# Designing a minibinder for a DUF3828 domain-containing protein

The target is a DUF3828 domain-containing protein from Alphaproteobacteria.

Target sequence: MRTLRPLLLFALGFMLAACGEAKPEADALRAAAVFYDIVLSARSSGVPDADMRARLRPVISSDLDSLLSQAAEAERRHTERVNNSEPPYLQGDIFSSLFEGATAYEIGTCDGDERRMQCEAMLAHEAEEPVQWTDRLVLVANGGPEDRRWLVDDILYGGDWDFASKGTLKSSLRAVIAEEE

Starting binder: MSYEMSRDDYLYFLLRRVKLSVENISKKSVRRFFRYYVSDVNDVDALERLIKKAEELKESAKDDEENREKKIEILDIILEELRKLLAEAKEKKR

The predicted pose of the binder on its target:
């Protein structure tokens, strides 16, 4: 025990250094998880409303927040123009390949550098006919190495079935904005 | 979590998916869509509006060099199915 006290202090010090050391990938993974916690809990359809956008704002990039706000205004103008006789341009869960959205998630590998990450978002819809797919979450860093924050910037849809969302979340939002210019 | 979507809202969804991302859509999947998700749509005014939108989308697809043939092919099937639903809806109104 006496000869192990220095080893225990080194091991504890080593473990504290390892536990206190955050890798960019691990921080991005945690940010991705916070994002999907918000999205799955809300289970919204279409462009999120003002309350949902406020919940998302701390965890998304300013670019994505701006596109969501512009798409929301475009949808409002569309609904007004058609006197509410048509549904919104974007229907269903826009944060997943699956229209119904996910009921569960697991964040897989995150790859990138200190400024930009992509994370595998392994999603599932748990129902009588279960569906599983992988989307890719794009994250960008805000701040420097000591106060870096990872913010969701885009989603690359990865579903490959008929009627899966295709392309990216940003491209879908831009298309809606363009429709009501 | 309350999310409600009418049966004819699914038809707008289909048309918008054709406009934005037709590559995932097959003739077979469109016919299944009409059989299982929207076979009971019977609003004549809604069906007439949807046919007009499908015709407009087919006209605009001519300018899509990348997906022109696929969009026209899929929209022809959609129009066929919509016209069947419209005819059925008009019979039920008698």
């Amino acid at each position: 025990m006496r000869t192990l006290r220095p080893l225990l202090l080194f091991a504890l010090g080593f473990m504290l250094a390892a536990c206190g050391e955050a890798k960019p990938e691990a921080d991005a993974l945690r940010a991705a998880a916070v994002f999907y916690d918000i999205v799955l809990s809300a289970r919204s359809s279409g462009v999120p409303d003002a309350d949902m956008r406020a919940r998302l704002r701390p965890v998304i990039s300013s670019d994505l927040d701006s596109l969501l706000s512009q798409a929301a205004e475009a949808e409002r103008r569309h609904t007004e123009r058609v006197n509410n006789s048509e549904p919104p341009y974007l229907q269903g869960d826009i944060f997943s390949s699956l229209f119904e959205g996910a009921t569960a998630y697991e964040i897989g590998t995150c790859d990138g550098d200190e400024r930009r990450m992509q994370c595998e978002a392994m999603l599932a819809h748990e129902a009588e006919e279960p569906v599983q797919w992988t989307d890719r979450l794009v994250l960008v860093a805000n701040g420097g190495p000591e106060d870096r924050r990872w913010l969701v910037d885009d989603i690359l849809y990865g579903g490959d079935w008929d009627f899966a969302s295709k392309g990216t979340l940003k491209s879908s939002l831009r298309a809606v904005i363009a429709e009501e210019e | 979590m309350s999310y409600e979507m009418s049966r004819d809202d699914y038809l707008y969804f289909l048309l918008r998916r054709v406009k934005l991302s037709v590559e995932n859509i097959s003739k077979k999947s469109v016919r299944r869509f009409f059989r299982y998700y929207v076979s009971d749509v019977n609003d004549v005014d809604a069906l007439e509006r949807l046919i007009k939108k499908a015709e407009e989308l087919k006209e605009s697809a001519k300018d899509d060099e990348e997906n022109r043939e696929k969009k026209i092919e899929i929209l022809d099937i959609i129009l066929e199915e919509l016209r069947k639903l419209l005819a059925e809806a008009k019979e039920k109104k008698r």

All structures and binding outcomes here are computed predictions, and none has been checked by experiment.

## Trial 1: Asn24→Tyr

The starting design is our first reference, the best binder so far. Its Asn24 sits in a loop and rests against the target's Lys166. Assume Asn24→Tyr is introduced. Is binding predicted to drop?

No, it is predicted to rise, and this variant becomes the reference. Tyrosine keeps the contact with Lys166, and its ring probably offers the long lysine side chain a broader surface. The binder's Ser26 gains a hydrogen bond from its backbone to the target's Asp162. The binder's Arg16 also changes partners, giving up a salt bridge to the target's Glu86 and hydrogen bonds to the backbone of Pro87 and Pro88 for a salt bridge to Glu179. The benefit may therefore not be purely local.

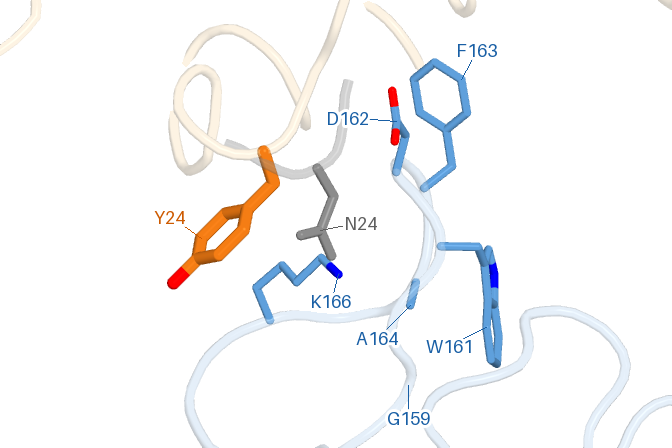
Asn24→Tyr near the target's Asp162, Phe163 and Lys166, with the old side chain in gray, the new one in orange and target residues in blue. Dashes in these pictures mark polar contacts in a single prediction; the discussion ignores those that don't recur across predictions.

## Trial 2: Tyr12→His

Tyr12, in the binder's first helix, lies against the target's Glu86 and Pro87. Would Tyr12→His disrupt binding?

Yes, predicted binding weakens, so Tyr12 stays. Histidine touches the same residues, and the binder's Arg16 adds a hydrogen bond to the backbone of the target's Tyr89. The contacts alone do not explain the loss, but a smaller, more polar ring may cover the proline less well.

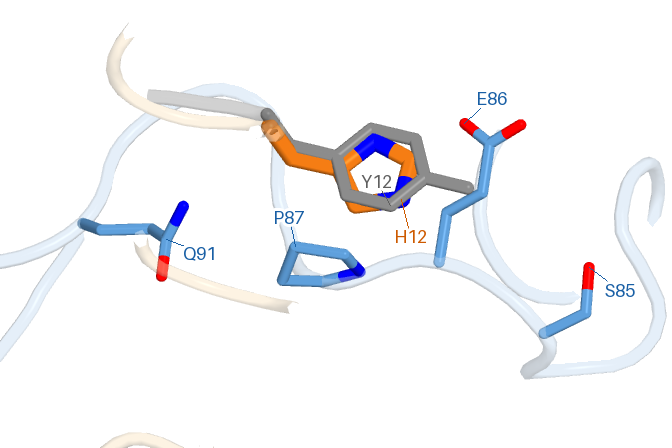
Tyr12→His beside the target's Glu86 and Pro87.

## Trial 3: Lys53→Arg

Lys53, in the binder's third helix, leans on the target's Glu86 and forms a salt bridge with it. Say we engineer Lys53→Arg into the binder. Gain, loss, or no real change?

No real change is predicted, and the reference keeps its lysine. Arginine preserves the salt bridge, though not the packing, which suggests that either positive side chain can serve this glutamate.

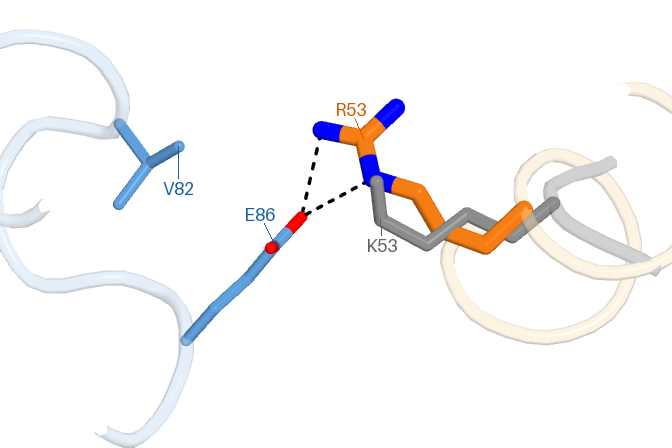
Lys53→Arg with the target's Val82 and Glu86.

## Trial 4: Asp9→Leu

Asp9, in the binder's first helix, touches the target's Pro87 and uses its own backbone to hydrogen-bond to the target's Gln91. What happens to binding in the Asp9→Leu variant?

It is predicted to fall sharply, and the mutation is dropped. Leucine still meets Pro87, but the bond to Gln91 disappears, and the binder's Lys53 no longer packs against the target's Glu86. Since the lost bond comes from the backbone, the effect is probably indirect: a bulkier, nonpolar side chain may change how the helix sits.

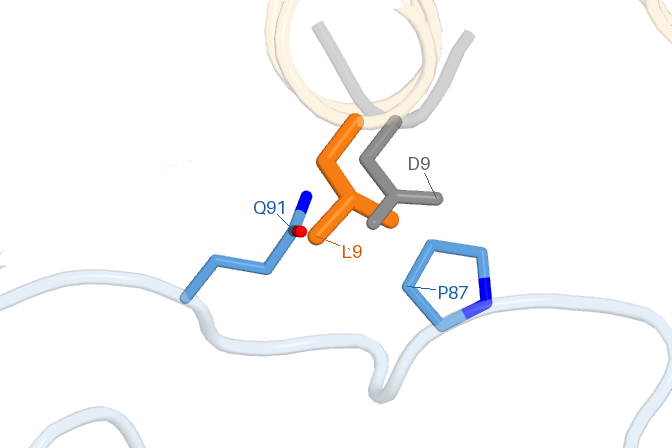
Asp9→Leu next to the target's Pro87 and Gln91.

## Trial 5: Phe13→Tyr

Phe13, also in the binder's first helix, nestles against the target's Phe99 and Phe163. Assume we make Phe13→Tyr. Is binding predicted to drop?

Yes, it is predicted to drop, and Phe13 is retained. Tyrosine keeps Phe99 but trades packing against Phe163 for a hydrogen bond to that residue's backbone. The binder's Arg16 gains a bond to the backbone of the target's Tyr89. These polar contacts apparently cannot make up for a poorer fit among the aromatic rings.

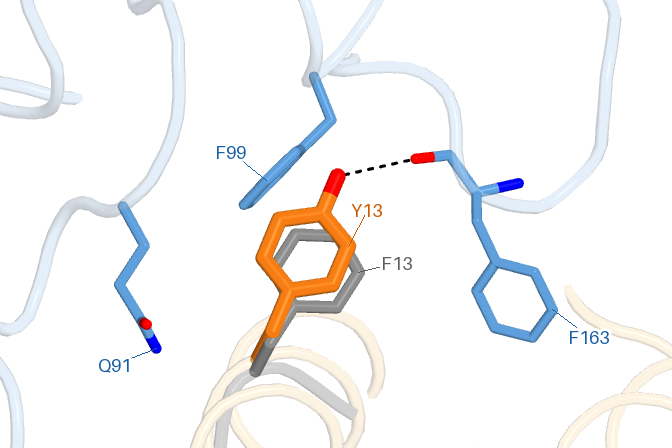
Phe13→Tyr among the target's Gln91, Phe99 and Phe163.

## Trial 6: Phe13→Trp

Tryptophan puts a larger ring system where the binder's Phe13 meets the target's Phe99 and Phe163. Would Phe13→Trp disrupt binding?

Yes, the model predicts a severe loss, so the reference stands. Tryptophan reaches both phenylalanines, but its neighbors rearrange. The binder's Asp9 and Arg17 lose their hydrogen bonds to the target's Gln91 and Ser165, respectively, and the binder's Arg16 swings from the target's Glu179 back to Glu86 and Pro87. Together with the tyrosine result, this suggests a space with little room for anything larger than phenylalanine.

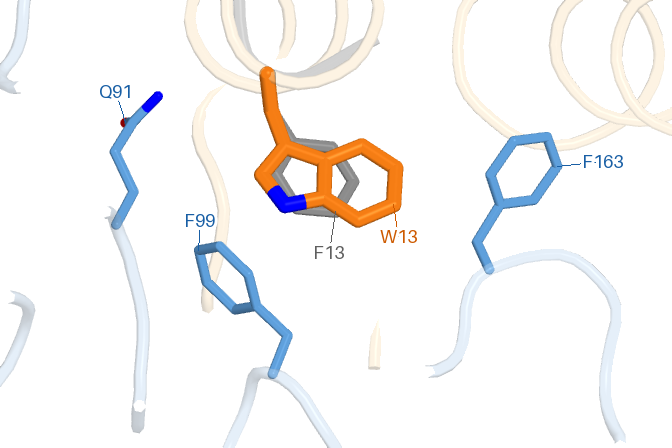
Phe13→Trp with the target's Gln91, Phe99 and Phe163.

## Trial 7: Arg16→Glu

In the reference, Arg16 extends from the first helix, lies along the target's Tyr89 and pairs with its Glu179. Say we introduce Arg16→Glu. Gain, loss, or no real change?

A large loss is predicted, and arginine stays. Glutamate still touches Tyr89, but the salt bridge is gone, and its negative charge probably repels Glu179. The binder's Tyr3 picks up the target's Phe99, while the binder's Arg17 and Ser26 lose hydrogen bonds to the target's Phe163 and Asp162, respectively.

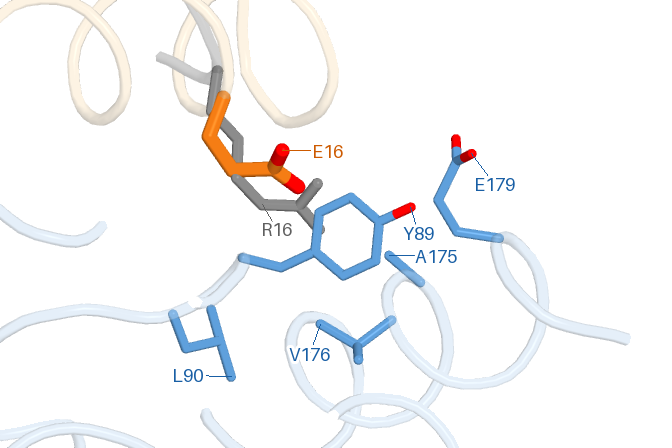
Arg16→Glu near the target's Tyr89, Val176 and Glu179.

## Trial 8: Arg49→Leu

Arg49, in the binder's third helix, only grazes the target's Ser85. What happens to binding in the Arg49→Leu variant?

Predicted binding falls steeply, so this mutation is left behind. Leucine makes no lasting contact with the target. The binder's Arg16 leaves the target's Glu179 for Glu86, Pro87 and Pro88, and the binder's Arg17 and Ser26 each lose a hydrogen bond to the target. So faint an original contact does not explain the size of the loss. Arg49 may instead help through its overall charge or by supporting the binder's fold.

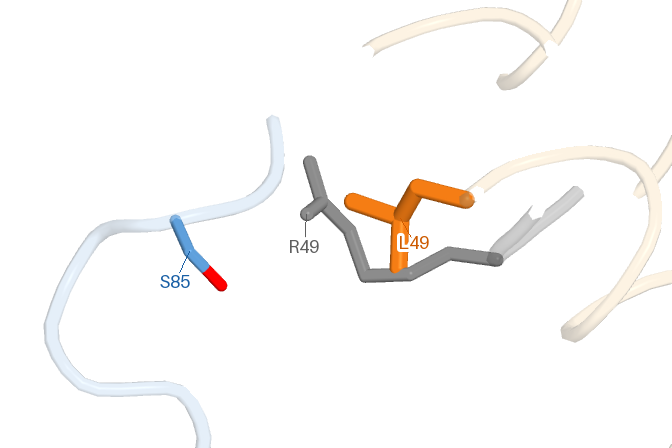
Arg49→Leu beside the target's Ser85.

## Trial 9: Arg16→Lys

Lysine keeps the positive charge of the binder's Arg16, which contacts the target's Tyr89 and Glu179. Assume Arg16→Lys is introduced. Is binding predicted to drop?

Yes, it is predicted to drop a long way, and the reference is unchanged. Lysine turns from Glu179 to the target's Glu86, hydrogen-bonds to its His78 and lies along Pro87, Pro88 and Tyr89. The binder's Tyr3 gains contacts too, but its Asp9 and Ser26 lose their bonds to the target's Gln91 and Asp162. Charge alone seems insufficient: arginine's reach and flat, hydrogen-bonding tip may be what secures Glu179.

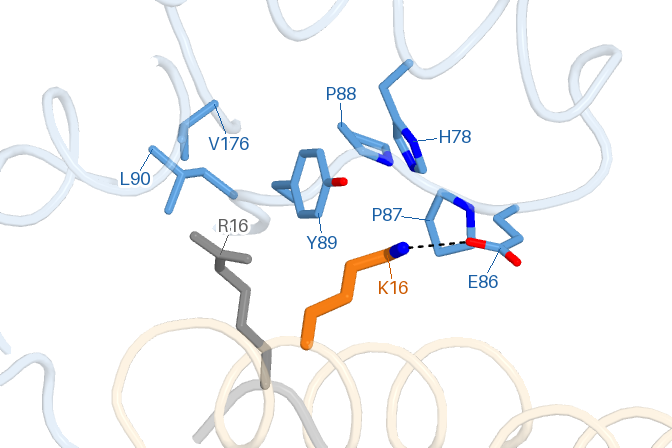
Arg16→Lys with the target's His78, Glu86, Pro87, Pro88 and Tyr89.

## Trial 10: Arg17→Tyr

Arg17, in the binder's first helix, rests on the target's Phe163 and hydrogen-bonds to that residue's backbone and to Ser165. Would Arg17→Tyr disrupt binding?

No, it enhances predicted binding, and the variant becomes the reference, carrying both Tyr17 and Tyr24. The new tyrosine covers the target's Phe163 and Ala164 and hydrogen-bonds to the backbone of Ala164. The binder's Tyr3 also gains contact with the target's Gly92, although the binder's Ser26 lets go of the target's Asp162. A ring tipped with a hydroxyl probably suits this loop, which offers nonpolar side chains beside accessible backbone.

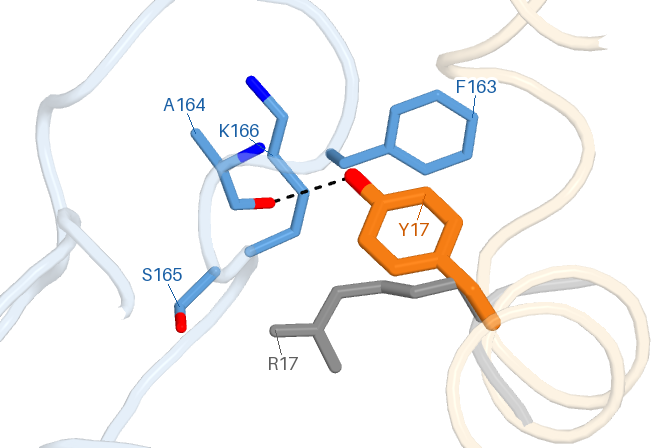
Arg17→Tyr against the target's Phe163, Ala164, Ser165 and Lys166.

## Trial 11: Tyr17→Ile

The binder's Tyr17 now spans the target's Phe163 and Ala164 and bonds to the latter's backbone. Say we engineer in Tyr17→Ile. Gain, loss, or no real change?

The prediction is a heavy loss, so tyrosine remains. Isoleucine just brushes Ala164, and the binder shifts on the target. Its Arg16 loses the salt bridge to the target's Glu179, and its Tyr3 leaves the target's Gly92. Isoleucine probably lacks the reach needed here, and its side chain cannot hydrogen-bond.

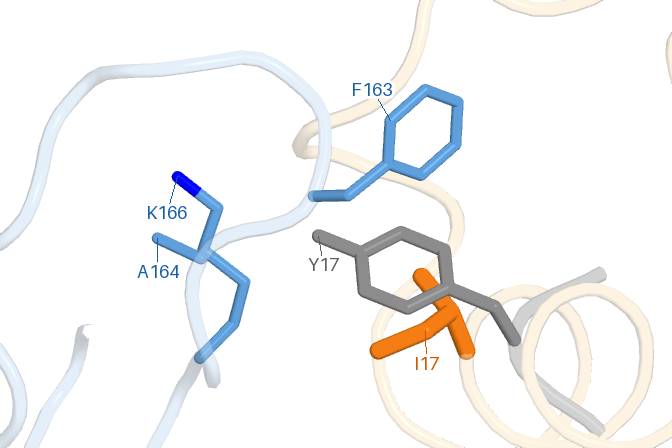
Tyr17→Ile near the target's Phe163, Ala164 and Lys166.

## Trial 12: Tyr17→Leu

Leucine branches farther from the backbone than isoleucine. What happens to binding when Tyr17→Leu replaces the binder's ring at the target's Phe163 and Ala164?

It is predicted to go down greatly, and Tyr17 is kept. The model finds no reliable placement for the binder, so no new contacts can be described. Both arginine and tyrosine reach far and bond to this loop's backbone, which suggests that nonpolar bulk alone is not enough.

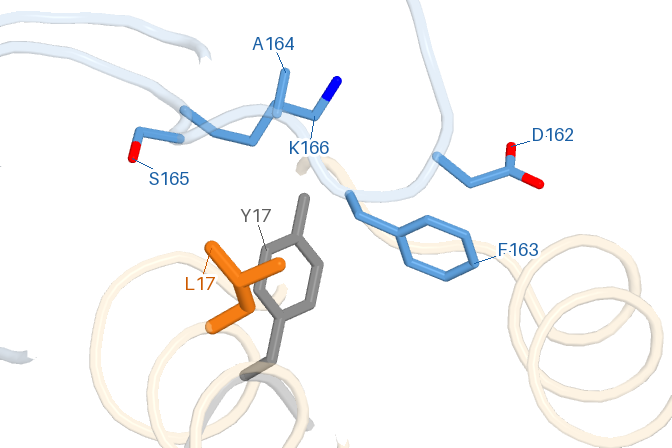
Tyr17→Leu with the target's loop from Asp162 to Lys166.

## Trial 13: Arg16→Val

The binder's Arg16 still lies along the target's Tyr89 and pairs with its Glu179. Assume we make Arg16→Val. Is binding predicted to drop?

Yes, a plain drop is predicted, and Arg16 stays. Valine touches Tyr89 but cannot form the salt bridge. The binder's Lys19 and Leu20 settle against the target's Glu179 and Ala175, and the binder's Arg32 pairs with the target's Asp162. These additions may explain why the loss is milder than with glutamate or lysine, though those were tested in the earlier reference.

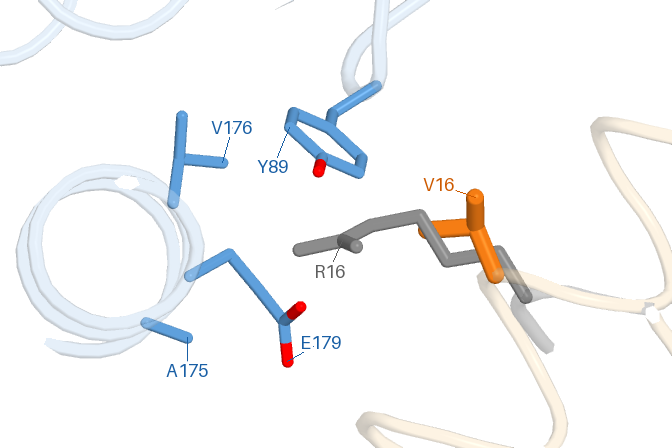
Arg16→Val near the target's Tyr89, Ala175, Val176 and Glu179.

## Trial 14: Ile25→Tyr

Ile25, in the binder loop that holds Tyr24, presses against the target's Phe163. Would Ile25→Tyr disrupt binding?

Yes, predicted binding suffers badly, and isoleucine is retained. The variant has no dependable modelled position on the target, so the cause is uncertain. Several binder side chains already surround Phe163, and another large ring may crowd them.

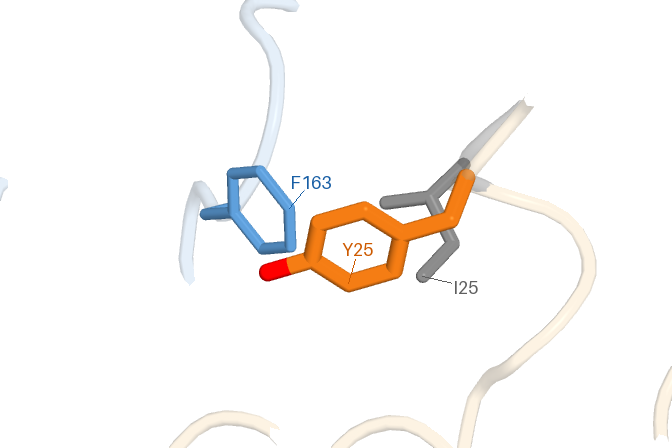
Ile25→Tyr beside the target's Phe163, with the variant laid onto the earlier design's pose.

## Trial 15: Arg16→Lys

With Tyr17 now in the binder, Arg16 has the same target partners as before, Tyr89 and Glu179. Say we introduce Arg16→Lys in this setting. Gain, loss, or no real change?

A large loss is again predicted, and the reference holds. Lysine touches only Tyr89 and forms no salt bridge. In both settings it misses Glu179, supporting the inference that this site needs arginine's shape as well as its charge.

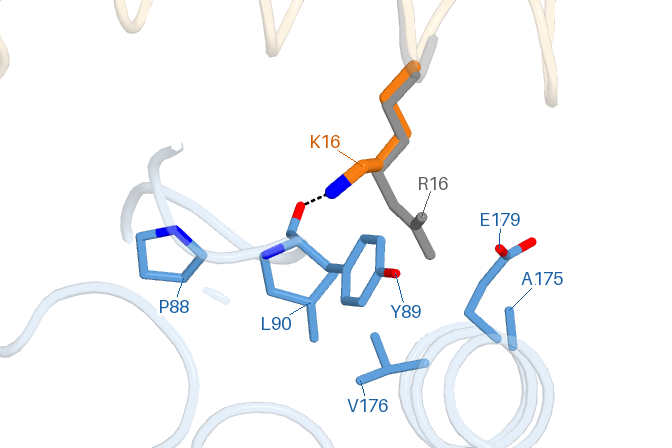
Arg16→Lys with the target's Pro88, Tyr89, Val176 and Glu179.

## What this target wants from a binder

The best design comes from trial 10 and combines Asn24→Tyr with Arg17→Tyr. It is predicted to bind far better than the starting design, with a confidently modelled interface.

Final binder: MSYEMSRDDYLYFLLRYVKLSVEYISKKSVRRFFRYYVSDVNDVDALERLIKKAEELKESAKDDEENREKKIEILDIILEELRKLLAEAKEKKR

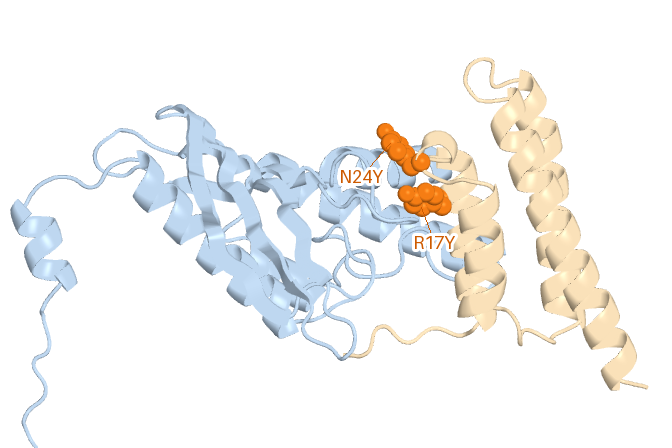
The whole final complex, with the target in pale blue, the binder in pale orange and the side chains that differ from the start as orange spheres.

The predictions favor a close, largely nonpolar fit around the target's Phe163, supplied by the binder's Phe13, Leu14, Tyr17, Ile25, Ser29 and Phe33. Binder position 13 does best with phenylalanine, which also meets the target's Phe99. Position 17 favors tyrosine, which both packs and bonds to the target's backbone, and position 24 favors tyrosine against the target's Lys166.

Around the target's Glu86, Pro87 and Gln91, the predictions favor keeping the binder's Asp9 and Tyr12, with lysine or arginine at position 53. Binder position 16 favors arginine, joining Lys19 in pairing with the target's Glu179. The binder's Tyr3 and Met5 add contacts around the target's Phe99, though their importance is untested.

The predictions argue against larger rings at binder position 13, tyrosine at 25, histidine at 12, leucine or isoleucine at 17, and glutamate, valine or even lysine at 16. They also disfavor leucine at 9 and 49, the latter showing that a residue can matter even when it hardly meets the target.